The starting design is a 121-residue nanobody directed at a putative DNA-binding HNH endonuclease from Perisivirus Pr, possibly just one domain of it. Every structure and binding outcome here is a computer prediction, with nothing measured. Numbering runs sequentially along each chain rather than by an antibody scheme.

Target: MDYDCISKLIKYSPESGKLFWVKRDDVCKSWNTRYAGKEAFTATLNGYKYGKILGKNYYAHRIAWLIMNGEFADEIDHIDGNRSNNIYNNLRSVSHQNNMKKYNYAVKQ

Starting binder: QVQLQESGGGLVQAGGSLRLSCAASGRTFSTYGAGWFRQAPGKEREFVAAISPLGWYTNYADSVKGRFTISRDNAKNTVYLQMNSLKPEDTAVYYCAAGRLHLIRSGEVYWGQGTQVTVSS

Computed backbone of the complex, before any changes:
Amino acid sequence: MDYDCISKLIKYSPESGKLFWVKRDDVCKSWNTRYAGKEAFTATLNGYKYGKILGKNYYAHRIAWLIMNGEFADEIDHIDGNRSNNIYNNLRSVSHQNNMKKYNYAVKQ
Amino acid sequence: QVQLQESGGGLVQAGGSLRLSCAASGRTFSTYGAGWFRQAPGKEREFVAAISPLGWYTNYADSVKGRFTISRDNAKNTVYLQMNSLKPEDTAVYYCAAGRLHLIRSGEVYWGQGTQVTVSS
């Protein structure tokens, strides 16, 4: 699922870290009454906010990054360690190999 | 690669307004963030404004908040800087920048050629 598709369905507030459903022309009126403008991605998994877009699961921080940067990052770190805090300034892109290298040094000695 | 060309610079009296444009090449420009920087003679290039790929998020240097407005028209691959209430201290060469939004302020971006803005009293 690419940037153009997701950006038509989800709006992100960088200041609050929240994602919201956008009004859709391809759904019934009752869906828009129930969900459009309401917060999306309110469920949690291991402390991460997550949700489903068109049948696929996503972490909120990955969608937030995609909306702000036009592409997915390899990995995203929460700077303050709070996995539910998706304020944009709390997100940073990290390389997968740098994470594995850090983990390997700590575990393997 | 993205190529950027600024236009709309010139001489304007203090208190006046000017609108800069930045035309971009490339069909994927709408996935890039964009920004404006400026450089006065003898000074380092400084951040002015940034805009997210869809135009929903904007950020400004404190020195221009309330006076300058960044916007974009993705159908035209163009980014704008509306400059109101201009001051002599706004005199600089203005550069358009494009790249991933998180890299704009660090300068890891594609640059334009620059357009001169001169504000006289």

All three binding loops reach the target. In CDR1, T31 rests on the target's helical Y3. In CDR2, P53 lies against target M68, L54 against Y3 and S7, W56 against K11, and Y57 against P14 and M68. In CDR3, R100, L101 and H102 hydrogen-bond to target N69, while R100 also forms a salt bridge with E71, L101 touches M68 and H102 touches W65. Each mutant is made from, and compared with, the best so far, called the working design.

## Mutant 1: position 30

Q: Is predicted binding worse or better with S30->Y?

A: Better. In CDR1, the binder's serine only grazes target Y3. Tyrosine lies against Y3 and D4 and hydrogen-bonds to D4, so its reach and polar tip probably both suit this helix. Y30 enters the working design.

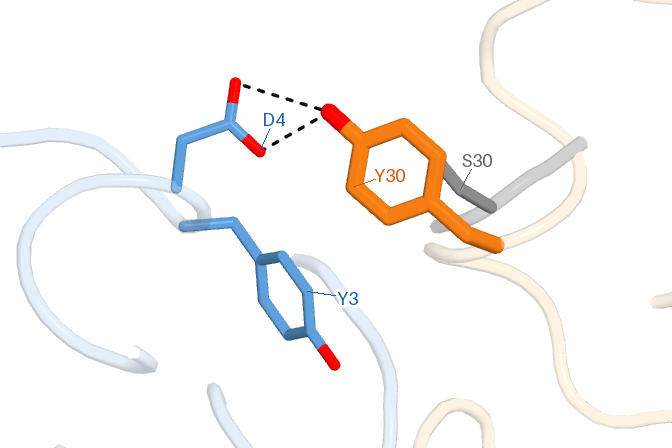
S30->Y beside target Y3 and D4, with the old side chain gray, the new one orange and target residues blue. The close-ups each come from a single predicted structure, whose polar contacts are dashed; the text counts only contacts that most of the models share.

## Mutant 2: position 52

Q: How does S52->D fare against the working design in the prediction?

A: Far worse. This CDR2 serine rests on target M68, and with aspartate no reliable binding arrangement emerges. A charge beside methionine may be costly in these surroundings. S52 stays.

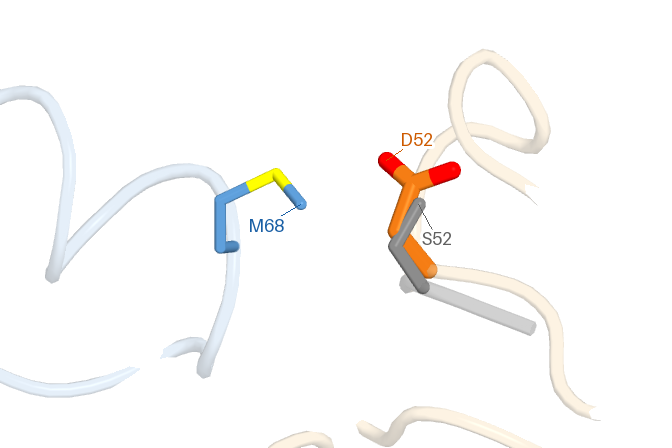
S52->D near target M68.

## Mutant 3: positions 30 and 100

Q: Is modelled binding tighter or looser after Y30->R with R100->K?

A: Much looser. The edits replace the tyrosine bonded to target D4 and the arginine that holds N69 and E71. The binder cannot be placed reliably, and this mutant alone cannot divide the blame. Neither edit is kept.

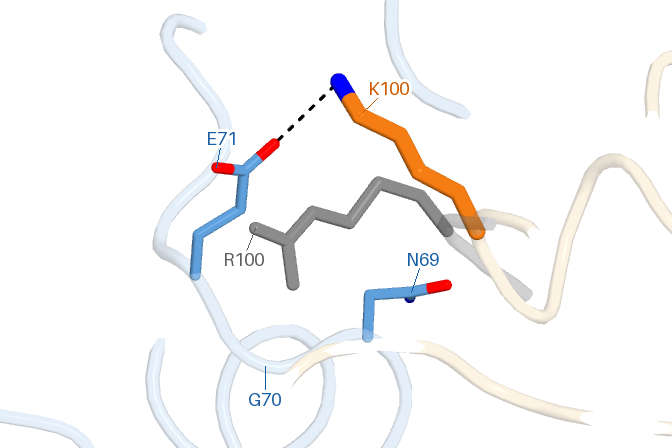
R100->K near target N69, G70 and E71.

## Mutant 4: positions 52 and 54

Q: Should I prioritize S52->D with L54->Q?

A: Yes; predicted binding rises. D52 rests on target M68 as serine did. Where L54 leaned on Y3, the more polar glutamine only brushes Y3, S7 and I67. Since S52->D alone did so badly, Q54 evidently changes how aspartate is tolerated, though the contacts don't show how. Both edits join the working design.

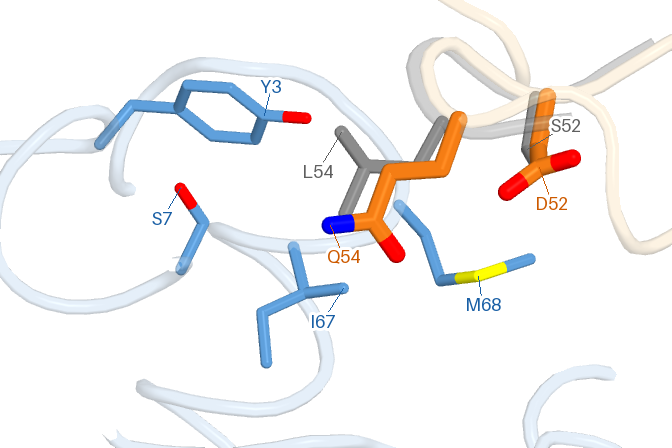
L54->Q and S52->D near target Y3, S7, I67 and M68.

## Mutant 5: position 30

Q: Is Y30->S predicted to give the better binder?

A: No, a far worse one. Serine loses the tyrosine's hold on target Y3 and D4, and the binder shifts. Its Q54 now lies against Y3 and hydrogen-bonds to it, apparently without making up the loss. Y30 stays.

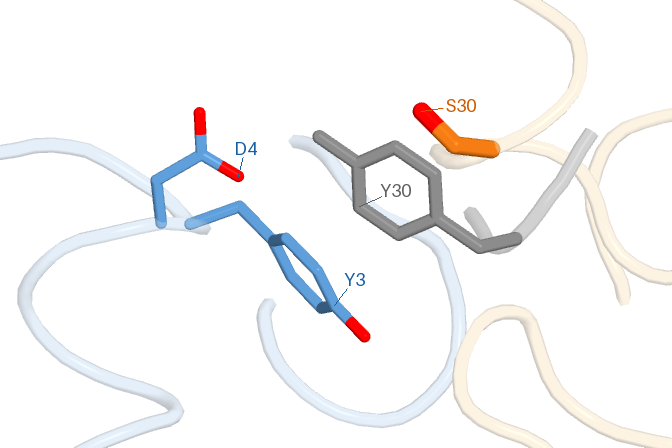
Y30->S beside target Y3 and D4.

## Mutant 6: positions 57 and 103

Q: Going by the predictions, would I regret ordering Y57->V with L103->E?

A: Probably; expected binding drops sharply. The binder's Y57 spans target P14 and M68, while L103 in CDR3 has no lasting contact. The mutant finds no convincing fit. Valine may be too short, but the added charge could also matter. Both edits are dropped.

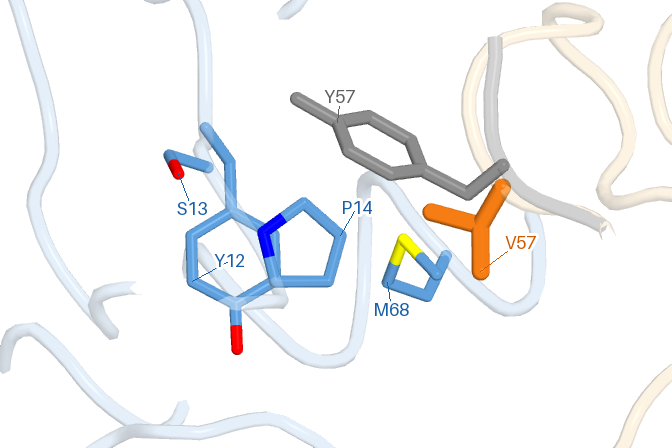
Y57->V overlaid on the working design's pose, near target Y12, P14 and M68.

## Mutant 7: position 102

Q: Does H102->L make computed binding worse or better?

A: Far worse. The binder's histidine sits against target W65 and N69, hydrogen-bonding to N69 through both backbone and side chain. With leucine, the placement becomes uncertain, plausibly because a hydrocarbon side chain cannot replace the ring's hydrogen bond. H102 stays.

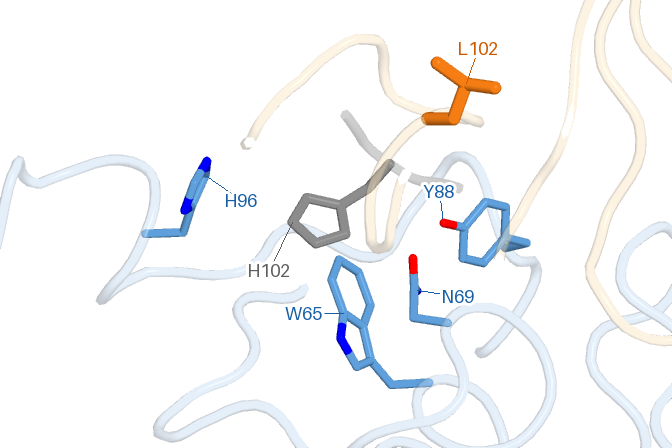
H102->L overlaid on the working design's pose, near target W65, N69 and Y88.

## Mutant 8: position 31

Q: How is T31->L predicted to fare?

A: It fares worse. The CDR1 threonine touches target Y3; leucine keeps that contact and also reaches G70. More contact does not help here, perhaps because the site prefers a compact side chain. T31 stays.

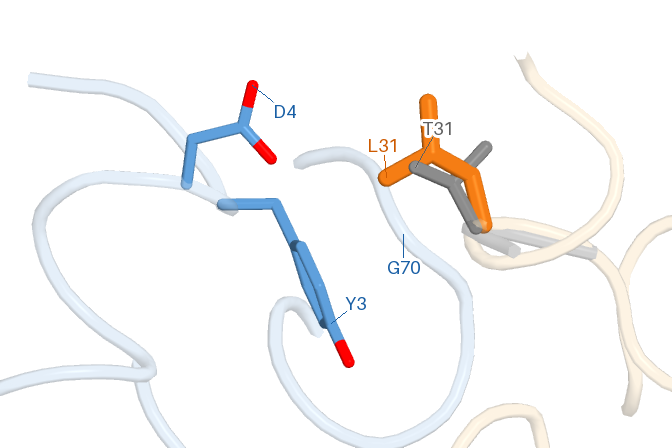
T31->L near target Y3, D4 and G70.

## Mutant 9: position 31

Q: Should we expect tighter or looser binding after T31->R?

A: Much looser. Arginine preserves threonine's contact with target Y3 and adds a salt bridge to D4, so the contacts alone don't explain the loss. Taken with leucine, it suggests that longer side chains fit poorly here. The edit is dropped.

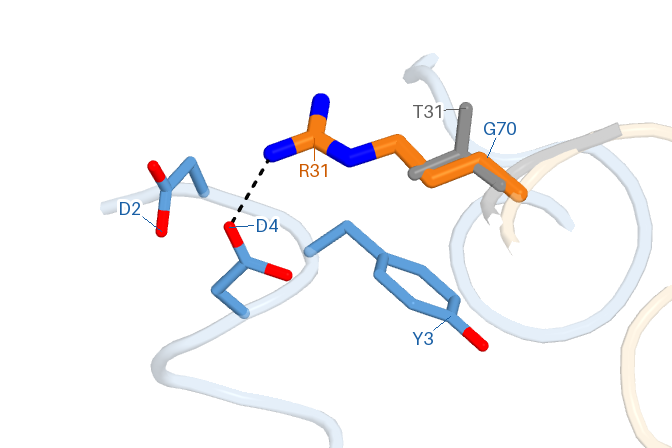
T31->R near target D2, Y3, D4 and G70.

## Mutant 10: position 101

Q: Does L101->G deserve priority among binders to make?

A: No; predicted binding falls steeply. The CDR3 leucine nestles against target M68 and Y88 while its backbone bonds to N69. Glycine yields no dependable complex, probably because it removes that hydrophobic surface and loosens the loop. L101 stays.

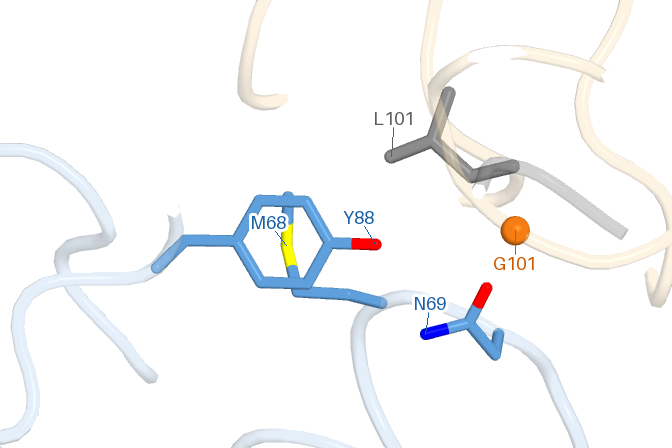
L101->G overlaid on the working design's pose, near target M68, N69 and Y88.

## Mutant 11: positions 57 and 100

Q: Is the mutant with Y57->I and R100->Y predicted to be the better binder?

A: No, it is predicted to be far worse. It gives up the ring over target P14 and M68 along with the positive charge that pairs with E71, and no credible arrangement results. Either loss could be responsible. Neither edit is kept.

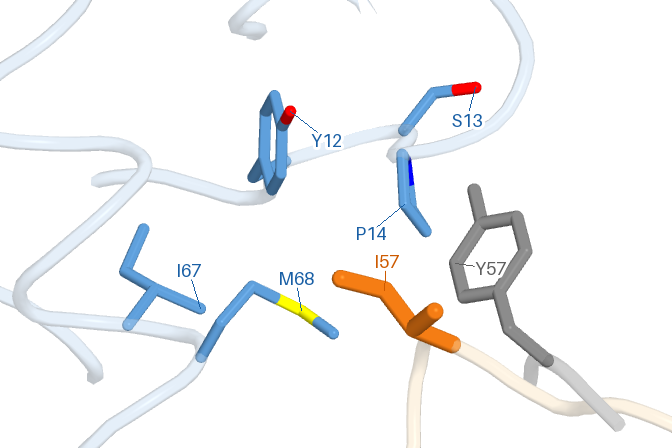
Y57->I near target Y12, P14, I67 and M68.

## Mutant 12: positions 54 and 103

Q: Would I regret ordering Q54->Y with L103->D?

A: Probably; modelled binding gets much worse. The binder's Q54 only skims target Y3, S7 and I67, and L103 makes no consistent contact, yet the mutant has no trustworthy fit. The old contacts don't explain this; added bulk at 54 or an acid at 103 might. Both edits are dropped.

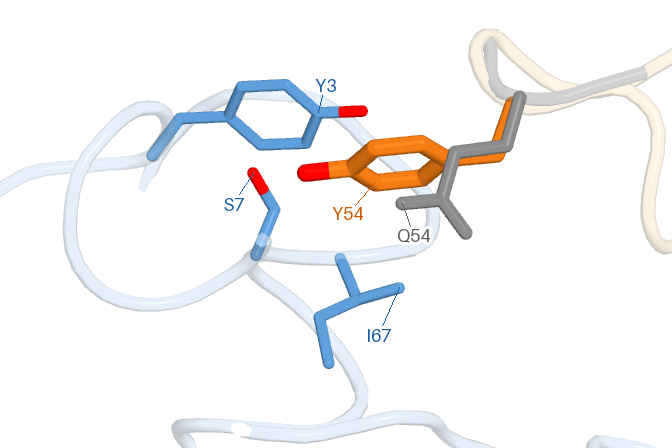
Q54->Y overlaid on the working design's pose, near target Y3, S7 and I67.

## Mutant 13: positions 53 and 57

Q: Is predicted binding worse or better with P53->L and Y57->W?

A: Far worse. Leucine extends proline's contact with target M68 to Y3 and N69. Tryptophan keeps P14 and M68 and adds Y88, while the binder's Q54 gains a hydrogen bond to Y3. Lost proline rigidity or extra bulk may outweigh these gains, but neither edit is tested alone. P53 and Y57 stay.

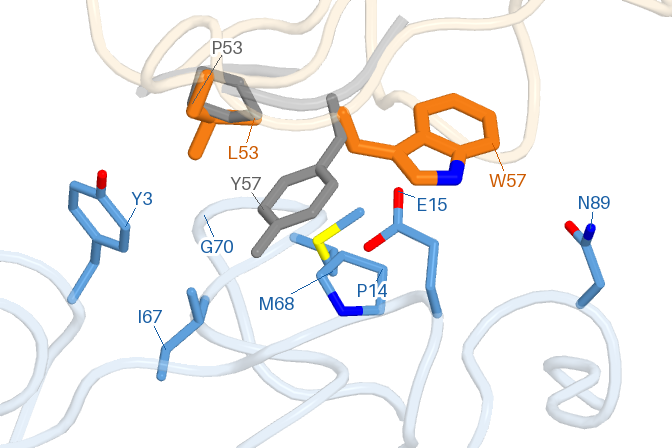
Y57->W and P53->L near target Y3, P14, I67 and M68.

## Mutant 14: position 100

Q: How does R100->I compare with the working design in the model?

A: It fares far worse. The binder's arginine bonds to the backbone of target N69 and pairs with E71 in the adjoining loop. Isoleucine's side chain can do neither, which likely explains why no clear binding position emerges. R100 stays.

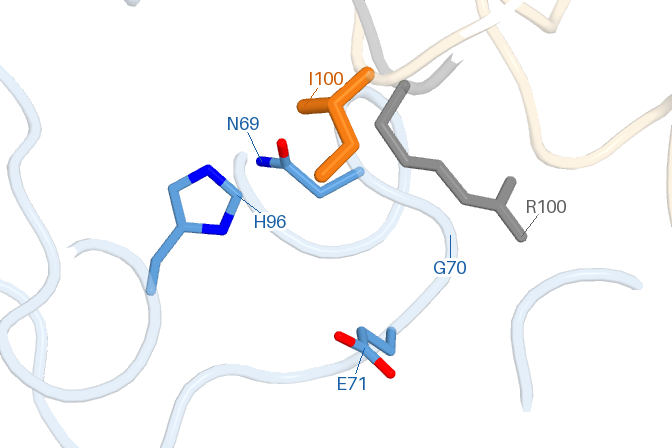
R100->I near target N69, G70, E71 and H96.

## Mutant 15: position 100

Q: Is computed binding tighter or looser after R100->L?

A: Much looser, again without a reliable placement. Leucine branches farther from the backbone than isoleucine but likewise offers nothing polar to target N69 or E71. Hydrophobic bulk seems a poor substitute for arginine, and the edit is dropped.

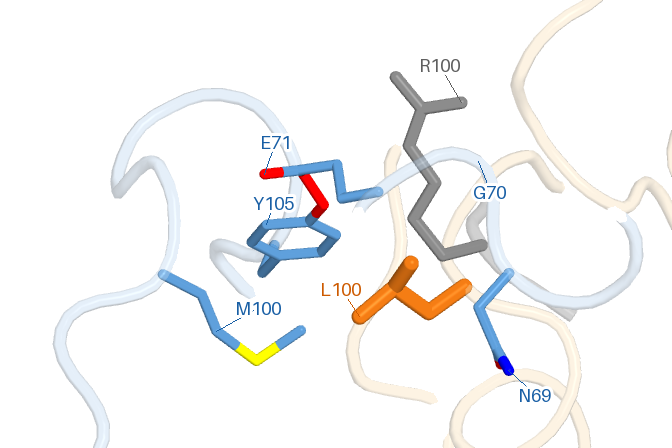
R100->L near target N69, G70, E71 and Y105.

## Mutant 16: position 100

Q: Should I prioritize R100->K on its own?

A: No; expected binding falls sharply. Lysine keeps the positive charge, yet the complex is left uncertain. Arginine's longer reach and flat, multi-donor tip may be needed to engage target N69 and E71 together. This edit could by itself account for mutant 3. R100 stays.

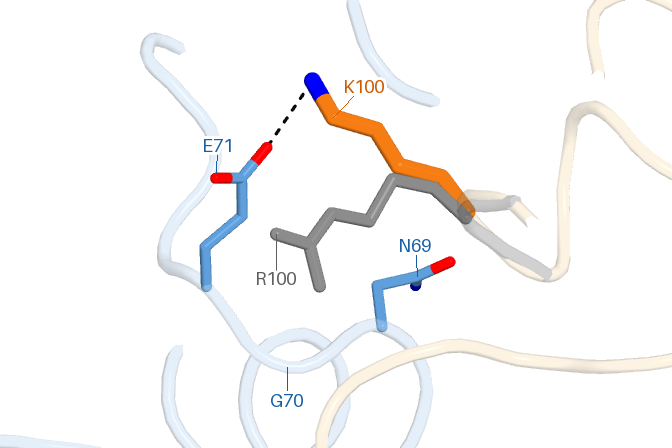
R100->K near target N69, G70 and E71.

## Mutant 17: position 52

Q: Is D52->N predicted to make a better binder?

A: Yes, predicted better. Asparagine keeps roughly aspartate's shape without the charge and touches target M68 more lightly. Meanwhile the binder's W56 gains contact with P14 and M68, so the neutral residue may let CDR2 settle more favorably. N52 enters the working design.

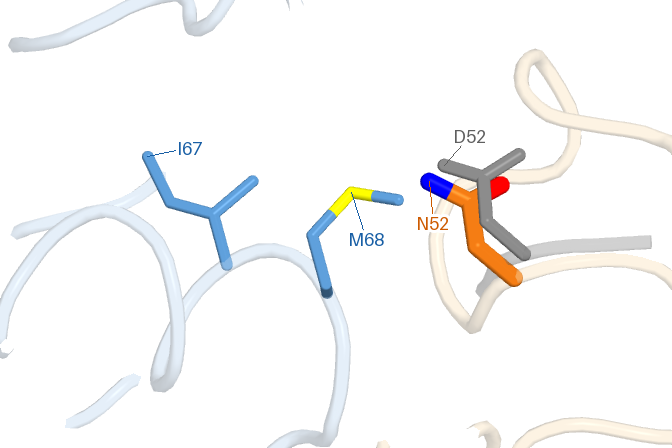
D52->N near target I67 and M68.

## Mutant 18: position 56

Q: Is W56->S an order I'd regret?

A: Probably; predicted binding gets worse. The CDR2 tryptophan covers target Y12, P14, I67 and M68, a largely hydrophobic patch with which serine keeps no contact. The binder's N52 moves against M68, but its Y57 loses Y88. The broad ring appears useful, and W56 stays.

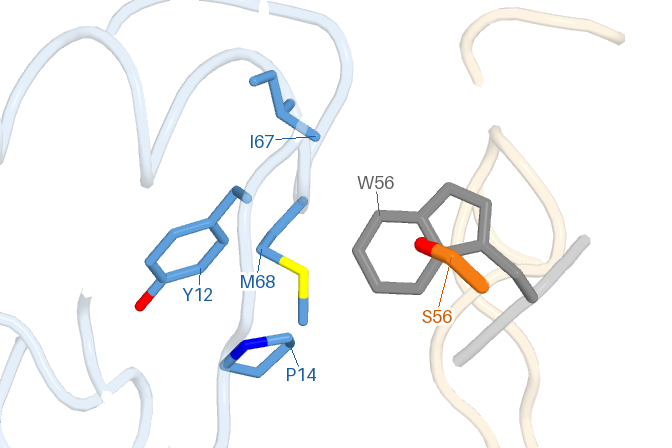
W56->S near target Y12, P14, I67 and M68.

## Mutant 19: position 101

Q: Is modelled binding worse or better with L101->W?

A: Far worse. Tryptophan retains leucine's contacts with target M68 and Y88 and the backbone bond to N69, and now presses on N69 too. Elsewhere, the binder's T31, N52 and P53 gain contact with G70, M68 and Y3 respectively, but W56 loses M68 and Y57 loses Y88. The large ring probably displaces those aromatics. L101 stays.

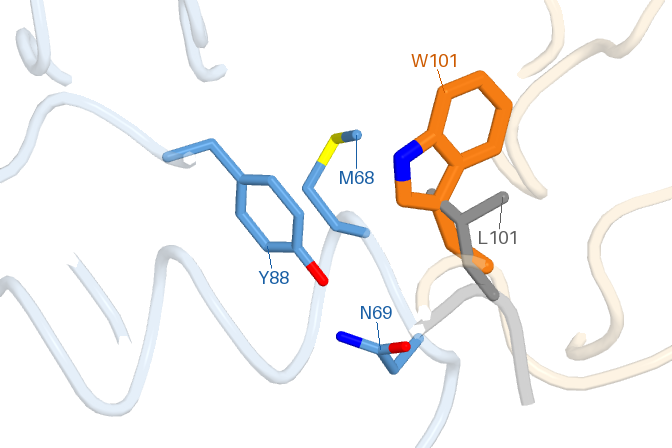
L101->W near target M68, N69 and Y88.

## What this target wants

The best design overall is mutant 17, carrying S30->Y, S52->N and L54->Q relative to the start. It is predicted to bind far better than the starting design, with a confidently modelled interface.

Final binder: QVQLQESGGGLVQAGGSLRLSCAASGRTFYTYGAGWFRQAPGKEREFVAAINPQGWYTNYADSVKGRFTISRDNAKNTVYLQMNSLKPEDTAVYYCAAGRLHLIRSGEVYWGQGTQVTVSS

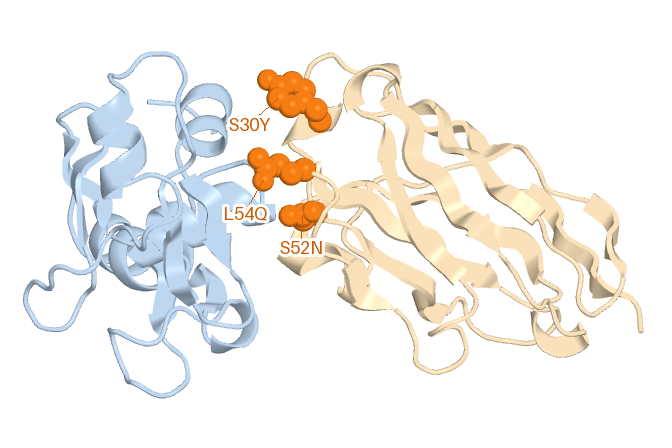
The final complex, with the target pale blue, the binder pale orange and side chains that differ from the start as orange spheres.

The predictions favor a CDR3 anchored around target N69: arginine at binder position 100 to reach E71 as well, a medium-sized leucine at 101 against M68 and Y88, and a hydrogen-bonding histidine at 102 beside W65. In CDR1, they favor tyrosine at 30 for target Y3 and D4, with a compact threonine at 31.

In CDR2, they favor tryptophan at 56 over the hydrophobic patch around target P14 and M68, and neutral asparagine over aspartate at 52. P53 and Y57 also contact M68 and seem worth keeping, though they change only in paired edits; Q54 likewise arrives only with a partner.

The predictions argue against replacing R100, even with lysine, against removing the rings at 30, 56 or 102, and against lengthening 31 or making 101 tiny or bulky. Acids at 103 appear only in poorly faring pairs, so they remain suspect but unproven. On this target, extra contacts alone are a poor guide to predicted binding.